Student: The target is an MqsR family toxin of a type II toxin-antitoxin system from Coriobacteriales, possibly just one domain: MGRERRRPTYSLATAKALAASGEISMNRRIRTFVKNRTDWVNASDFIRKLFEAADEAHFSKSMDLDIIPGTWADVYKIPFDGETWYVKFFIEGDAVRLNVLSANWDGYIH

The starting design is a 72-residue minibinder: EEAFLDALADYLARNPEEIEEEVEKLDLTDDQREGIYYFLNKLEMYYDSGGSPEARRKAARAFLDFLERIRQ

Structure prediction before any mutation:
Amino acid sequence: MGRERRRPTYSLATAKALAASGEISMNRRIRTFVKNRTDWVNASDFIRKLFEAADEAHFSKSMDLDIIPGTWADVYKIPFDGETWYVKFFIEGDAVRLNVLSANWDGYIH
Amino acid sequence: EEAFLDALADYLARNPEEIEEEVEKLDLTDDQREGIYYFLNKLEMYYDSGGSPEARRKAARAFLDFLERIRQ
């Protein structure tokens, strides 16, 4: 049972800095999607560049996650590399790691 | 039980591609799949980092607890 709200939980600037420094955690589903659906060879490079392209205007929502009780995630819809990307993430700890939960084309049905 | 959690943690860490294929076949929401993949990645990280057997069991327990929450 997830709640949503219309304001970011995390600083986008912090998320961009973590991505740029390589402090990125992403699951196999994301790596597979990038490998199979884009020309990008390295998924971490893809995520770094995706977050470089992110802007505050791309913010969609923040949502309550059941996967880690009490954790909120931010959703952005980012125009990048010819597509609009649905990206969901949270920042682990005190700005320690960018956890990317989802990254796929907006509206993609798995 | 510790023996069950040990076996589960080991199985999940050693079979990521097979588990991914099975998860994609299940009738789950995208958020539910996302949660499963999050916990599988966490477990993989614990094994790669040489985490203790207790840490691995804790990660496996967290995964089972999540599965129970989405089963409701």

Where do they meet?

Tutor: Mainly along the binder's second helix, with help from the first and third. The target offers positive charges at R28, R29 and K88, a nonpolar patch of I67, I68, F90 and L101, and polar groups such as S25, D66 and S102. All structures and binding effects here are computed, not measured. Each mutant is built on the best design so far, the incumbent, and compared with it.

Student: Any binding benefit from F66N?

Tutor: No predicted benefit, no harm. F66, in the third helix, rests against target I67, which asparagine only grazes. Binder Y38 and F39 also leave I67, and binder R69 loses its hydrogen bond to the target's D66 backbone. These losses don't explain the tie, and the starting design stays.

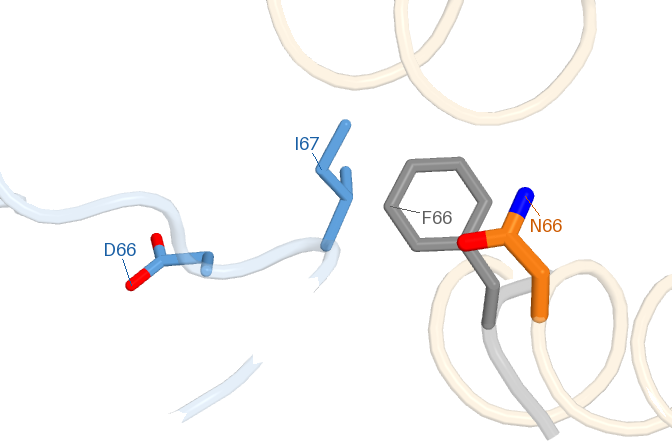
F66N beside target D66 and I67, with the old side chain gray, the new one orange and target residues blue. Each close-up shows one of several predicted models, with close polar atoms joined by dashes; the text goes by what most predictions agree on, which may be fewer bonds.

Student: True or false: E34F would cost the binder some binding.

Tutor: True, the predicted loss is large. E34, in the second helix, lies against target K88 and L101, forming a salt bridge with K88 and a hydrogen bond with S102. Phenylalanine can make neither bond, a likely cause, though the mutant has no reliable modelled position to inspect.

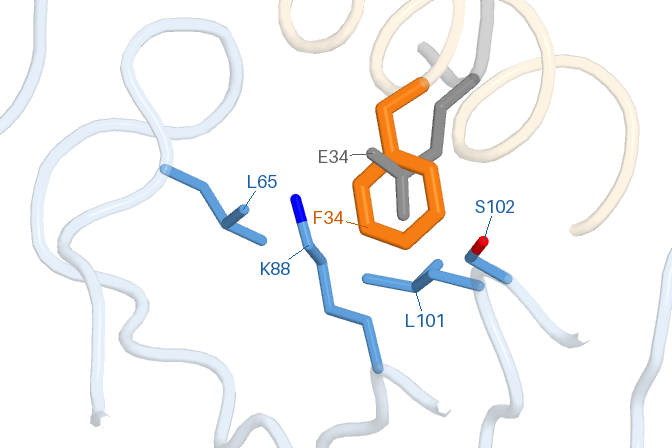
E34F with target L65, K88, L101 and S102.

Student: Might you tell me if M45E makes this a weaker binder?

Tutor: Not weaker; predicted stronger, in fact. Methionine, in the second helix, hardly reaches target S25. Glutamate hydrogen-bonds to it and pairs with target R97, so a carboxylate seems to suit this polar spot. Binder K42 gains a hydrogen bond to target N99 but nears the like-charged R97, and binder E20 bonds to target T32. Binder E24 and F39 lose target R29 and I67, respectively. This becomes the incumbent.

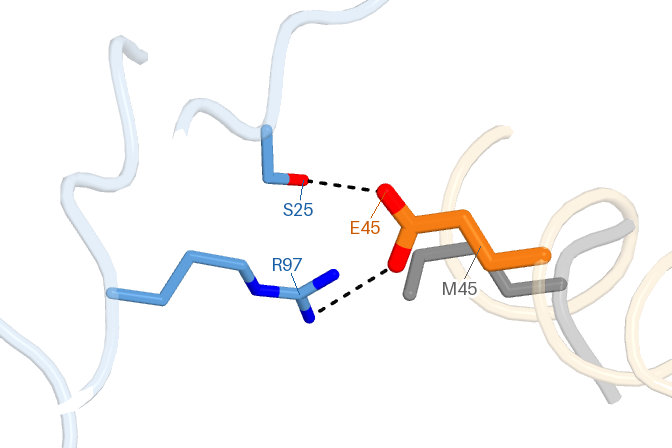
M45E with target S25 and R97.

Student: Does G51A compromise binding relative to the incumbent?

Tutor: No, it's a predicted improvement, and it carries forward. Neither residue at this loop position makes lasting contact with the target. Binder F39 returns to target I67 and binder F66 meets target D66, while E20 loses its bond to target T32. Alanine may steady the loop by restricting the backbone, but the contacts don't establish that.

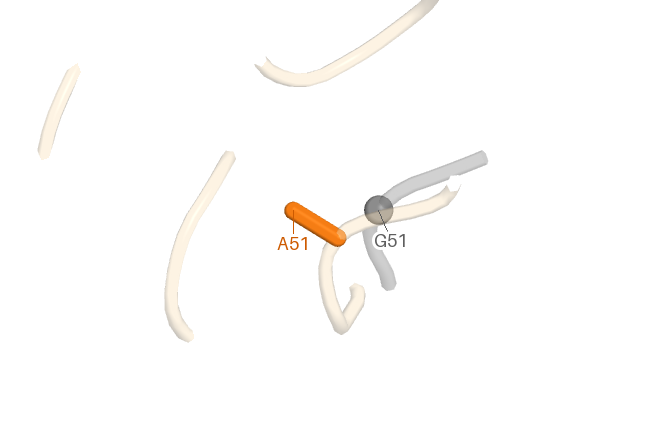
G51A, with no target residue near enough to draw.

Student: Is E34R worth pursuing for binding?

Tutor: No, it's predicted to bind worse. Arginine only brushes target R29, L101 and S102, giving up the K88 salt bridge and S102 hydrogen bond. New first-helix contacts with target R28 and R29 don't compensate. Together with E34F, this suggests the position needs its carboxylate.

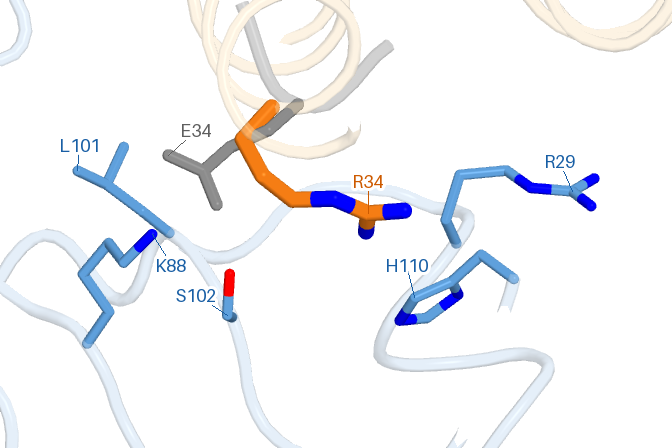
E34R with target R29, K88, L101, S102 and H110.

Student: Any binding benefit from R69H?

Tutor: Neither benefit nor harm is predicted. R69, in the third helix, hydrogen-bonds to the target's D66 backbone and leans on P69. The shorter histidine scarcely reaches D66, so those contacts appear dispensable. The incumbent stays.

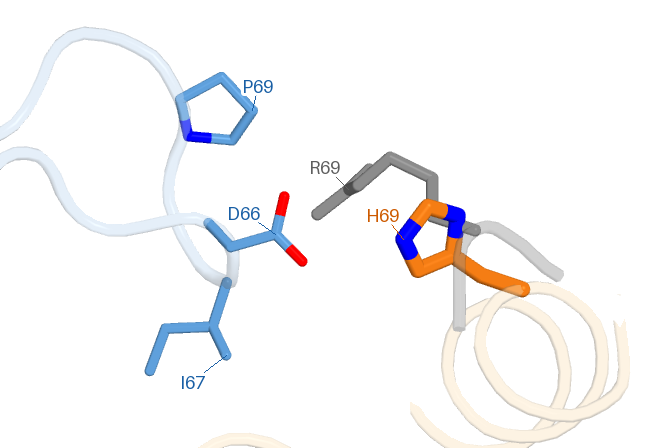
R69H with target D66, I67 and P69.

Student: True or false: F66Y would cost some binding.

Tutor: False; it gains predicted binding and becomes the incumbent. Tyrosine sits against target D66 and I67 just as phenylalanine does. Binder R69, however, adds a salt bridge to D66 and a hydrogen bond to the target's I67 backbone. The hydroxyl may help organize this polar edge. Ring packing alone is an unlikely explanation, since asparagine ties with phenylalanine.

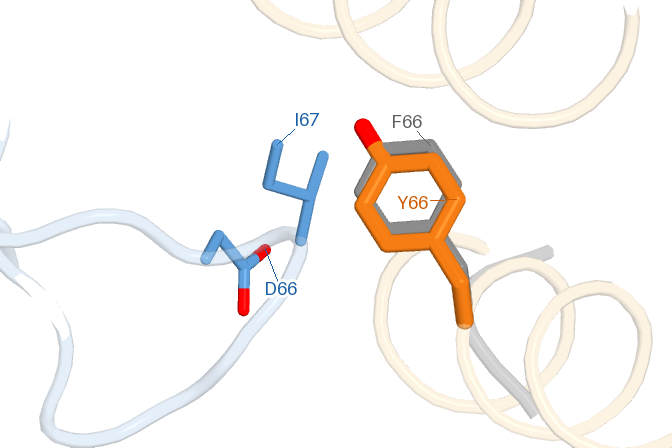
F66Y with target D66 and I67.

Student: I wonder whether R71A weakens the binder.

Tutor: Not weaker, just equivalent in the prediction. Near the end of the third helix, neither arginine nor alanine holds any contact with the target, so there is probably little to lose. It isn't adopted.

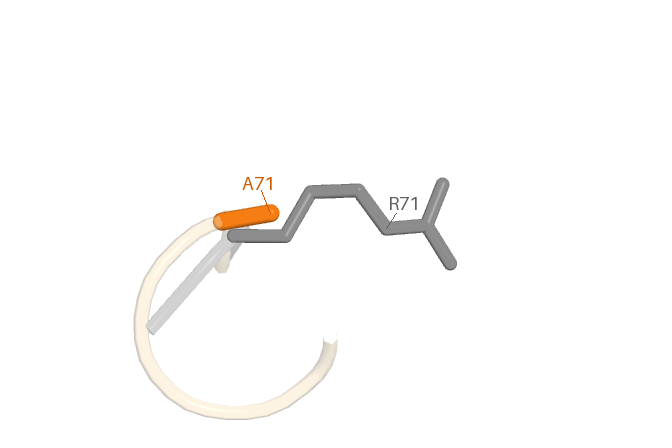
R71A, with no target residue within drawing range.

Student: Does E45D compromise binding?

Tutor: Yes, it's predicted to. Aspartate keeps the salt bridge with target R97 but misses the hydrogen bond to S25, and binder K42 loses its bond to target N99. The charge is unchanged, so glutamate's extra carbon probably supplies the reach to serve both S25 and R97.

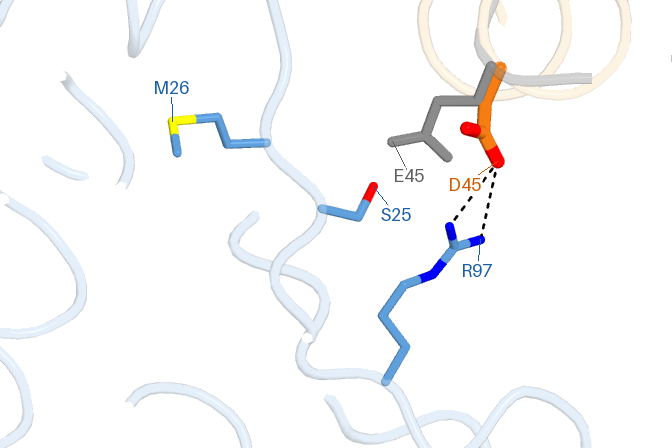
E45D with target S25, M26 and R97.

Student: Is P16A worth pursuing?

Tutor: Yes, it's predicted to bind better, and it takes over as incumbent. Proline, in the first helix, touches target R28. Alanine hardly does, but binder E17 and E20 now settle against R28, with E20 forming a salt bridge. Removing the rigid ring may let the helix present these acids better.

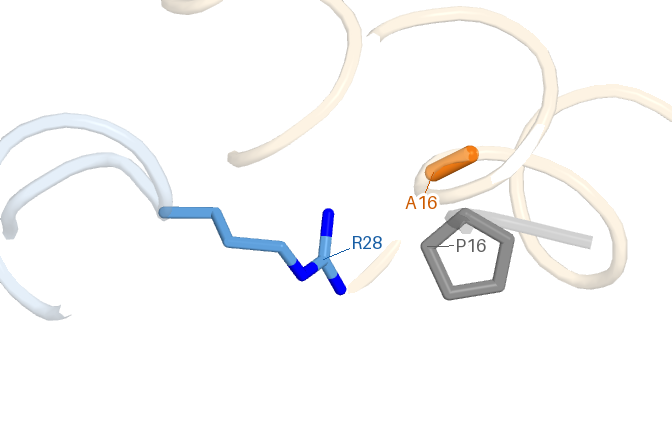
P16A with target R28.

Student: Any binding benefit from E20P?

Tutor: None. It's a large predicted liability. Proline still touches target R28 but cannot make the salt bridge. Binder E24 also loses its pairing with target R29, and binder N41 and K42 lose hydrogen bonds to the target's M26 backbone and N99. Proline lacks a backbone NH and may distort the first helix, so the missing charge need not be the whole cause.

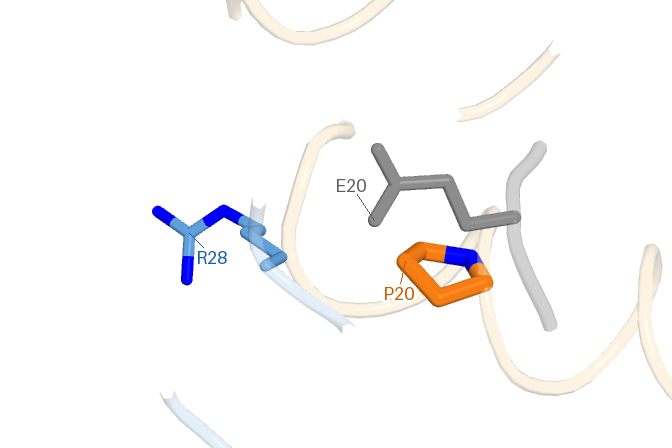
E20P with target R28.

Student: True or false: D30E would cost some binding.

Tutor: False; predicted binding is retained. Early in the second helix, either acid forms the salt bridge with target R29, so length seems unimportant here. The incumbent keeps aspartate.

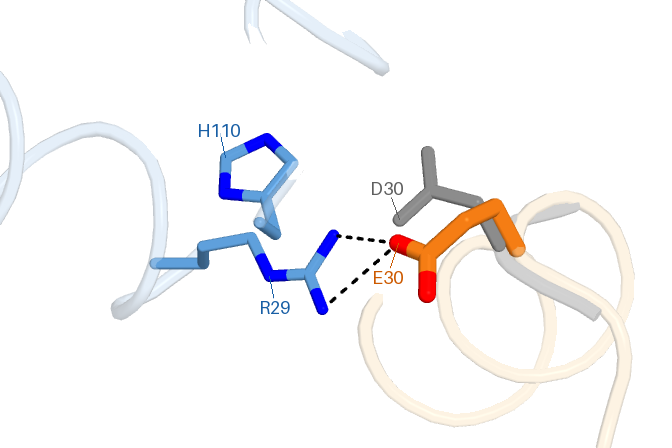
D30E with target R29 and H110.

Student: Could you tell me if D30F makes a weaker binder?

Tutor: Yes, a weaker one by prediction. The ring finds target S102 and H110, but the R29 salt bridge is gone. Since both acids do equally well, the charge pair appears to be worth more than this new packing.

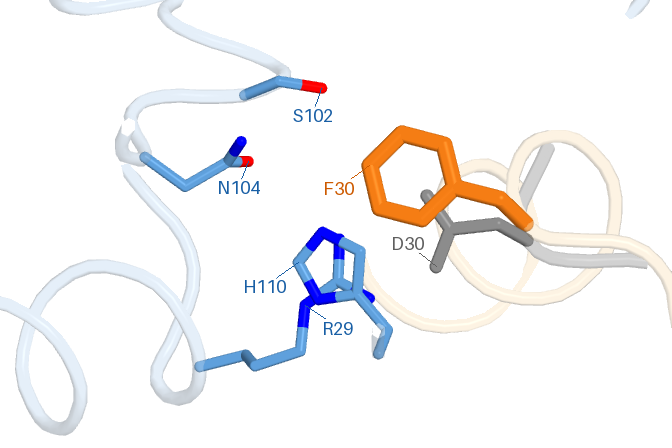
D30F with target R29, S102, N104 and H110.

Student: Does F39I compromise binding?

Tutor: Yes, predicted binding drops. Both side chains reach from the second helix to target I67. With isoleucine, though, binder Y38 shifts from I67 to target I68 and binder D30 loses target R29, while binder Y66 gains a hydrogen bond to target D66. The flat ring may support its neighbors better than a smaller, branched side chain does.

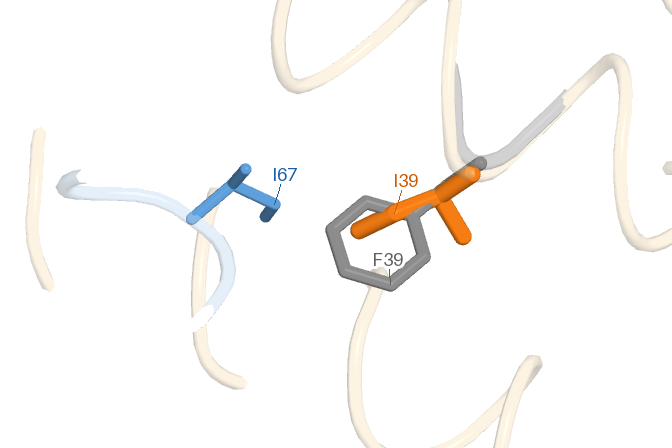
F39I with target I67.

Student: Is K42A worth pursuing?

Tutor: Not for binding; the prediction is essentially unchanged. Lysine, in the second helix, hydrogen-bonds to target N99 but sits near the positive R97. Alanine does neither, and binder Y38 now touches N99. Losing a bond and relieving a repulsion may roughly cancel. K42 stays.

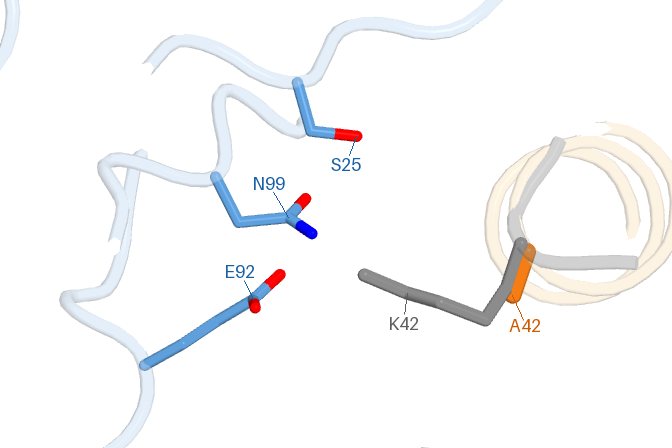
K42A with target S25, E92 and N99.

Student: Any binding benefit from R69Y?

Tutor: No gain or loss is predicted, so arginine stays. Tyrosine lies against target D66 and hydrogen-bonds to it, replacing arginine's salt bridge, backbone bond and contact with target P69. As with histidine, the position looks tolerant, which cautions against crediting the F66Y gain to R69's salt bridge.

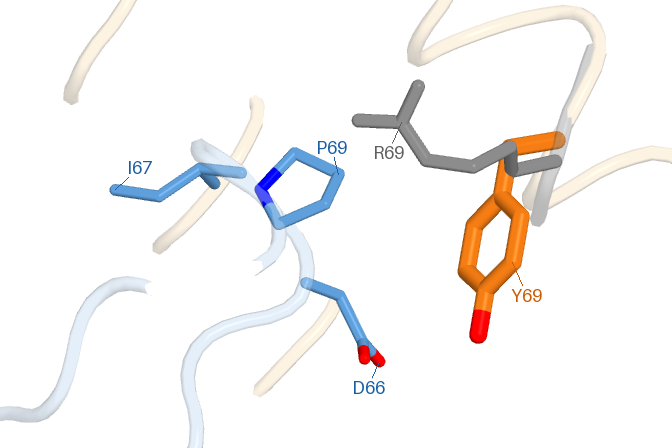
R69Y with target D66, I67 and P69.

Student: True or false: E17Y would cost some binding.

Tutor: False; binding holds in the prediction, and the incumbent stands. Glutamate rests against target R28 without a salt bridge, and tyrosine rests there too, so charge seems optional at this first-helix position. Binder E24 loses its pairing with target R29 at no evident cost.

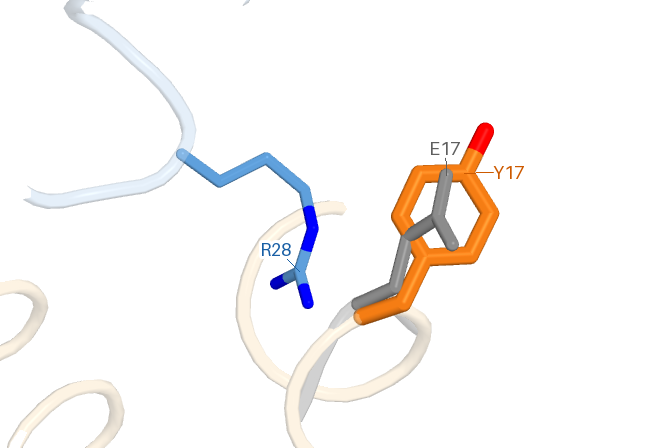
E17Y with target R28.

Student: I was wondering whether D31N makes a weaker binder.

Tutor: Not weaker, just equivalent as modelled, and it isn't kept. Aspartate, in the second helix, forms a salt bridge with target K88, whereas asparagine hydrogen-bonds to it. Binder K42 moves away from target R97 and N99. A neutral partner may suffice because binder E34 still offers K88 a negative charge.

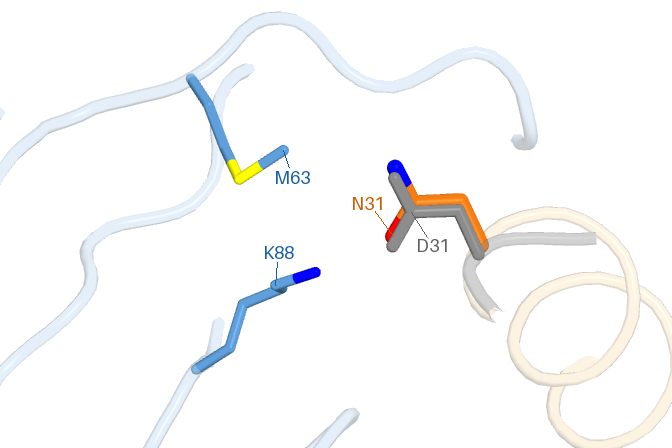
D31N with target M63 and K88.

Student: Which design is best overall?

Tutor: The one carrying P16A/M45E/G51A/F66Y. It is predicted to bind far better than the start, with a confidently modelled interface. Its sequence is: EEAFLDALADYLARNAEEIEEEVEKLDLTDDQREGIYYFLNKLEEYYDSGASPEARRKAARAFLDYLERIRQ

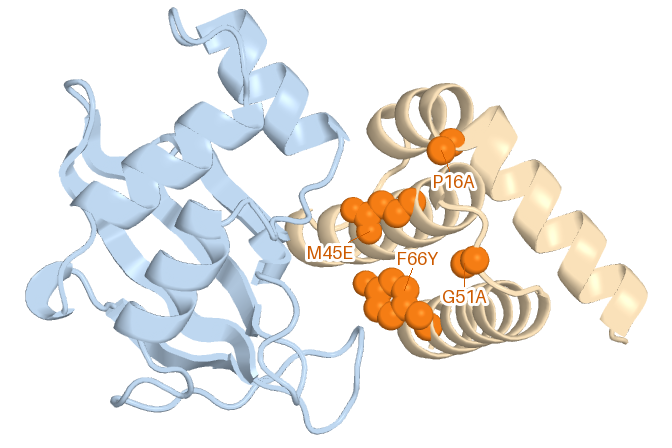
The final complex, with the target pale blue, the binder pale orange and side chains that differ from the start as orange spheres.

Student: So what does this target want from a binder?

Tutor: The predictions favor acids facing its positive charges. Binder E34 serves target K88 and S102, binder E45 spans target S25 and R97, either acid at position 30 meets target R29, and binder E20 pairs with target R28. They also favor phenylalanine at 39, against target I67, and tyrosine at 66, against target D66 and I67. Binder Y37, Y38, N41 and E44 contribute contacts too, though no substitution tests them.

Alanine is favored at 16 and 51, probably for indirect reasons, while positions 17, 31, 42, 69 and 71 tolerate the substitutions tried. The predictions argue against replacing the acid at 30 or 34 with a ring, reversing the charge at 34, shortening E45, putting isoleucine at 39, and placing proline at 20.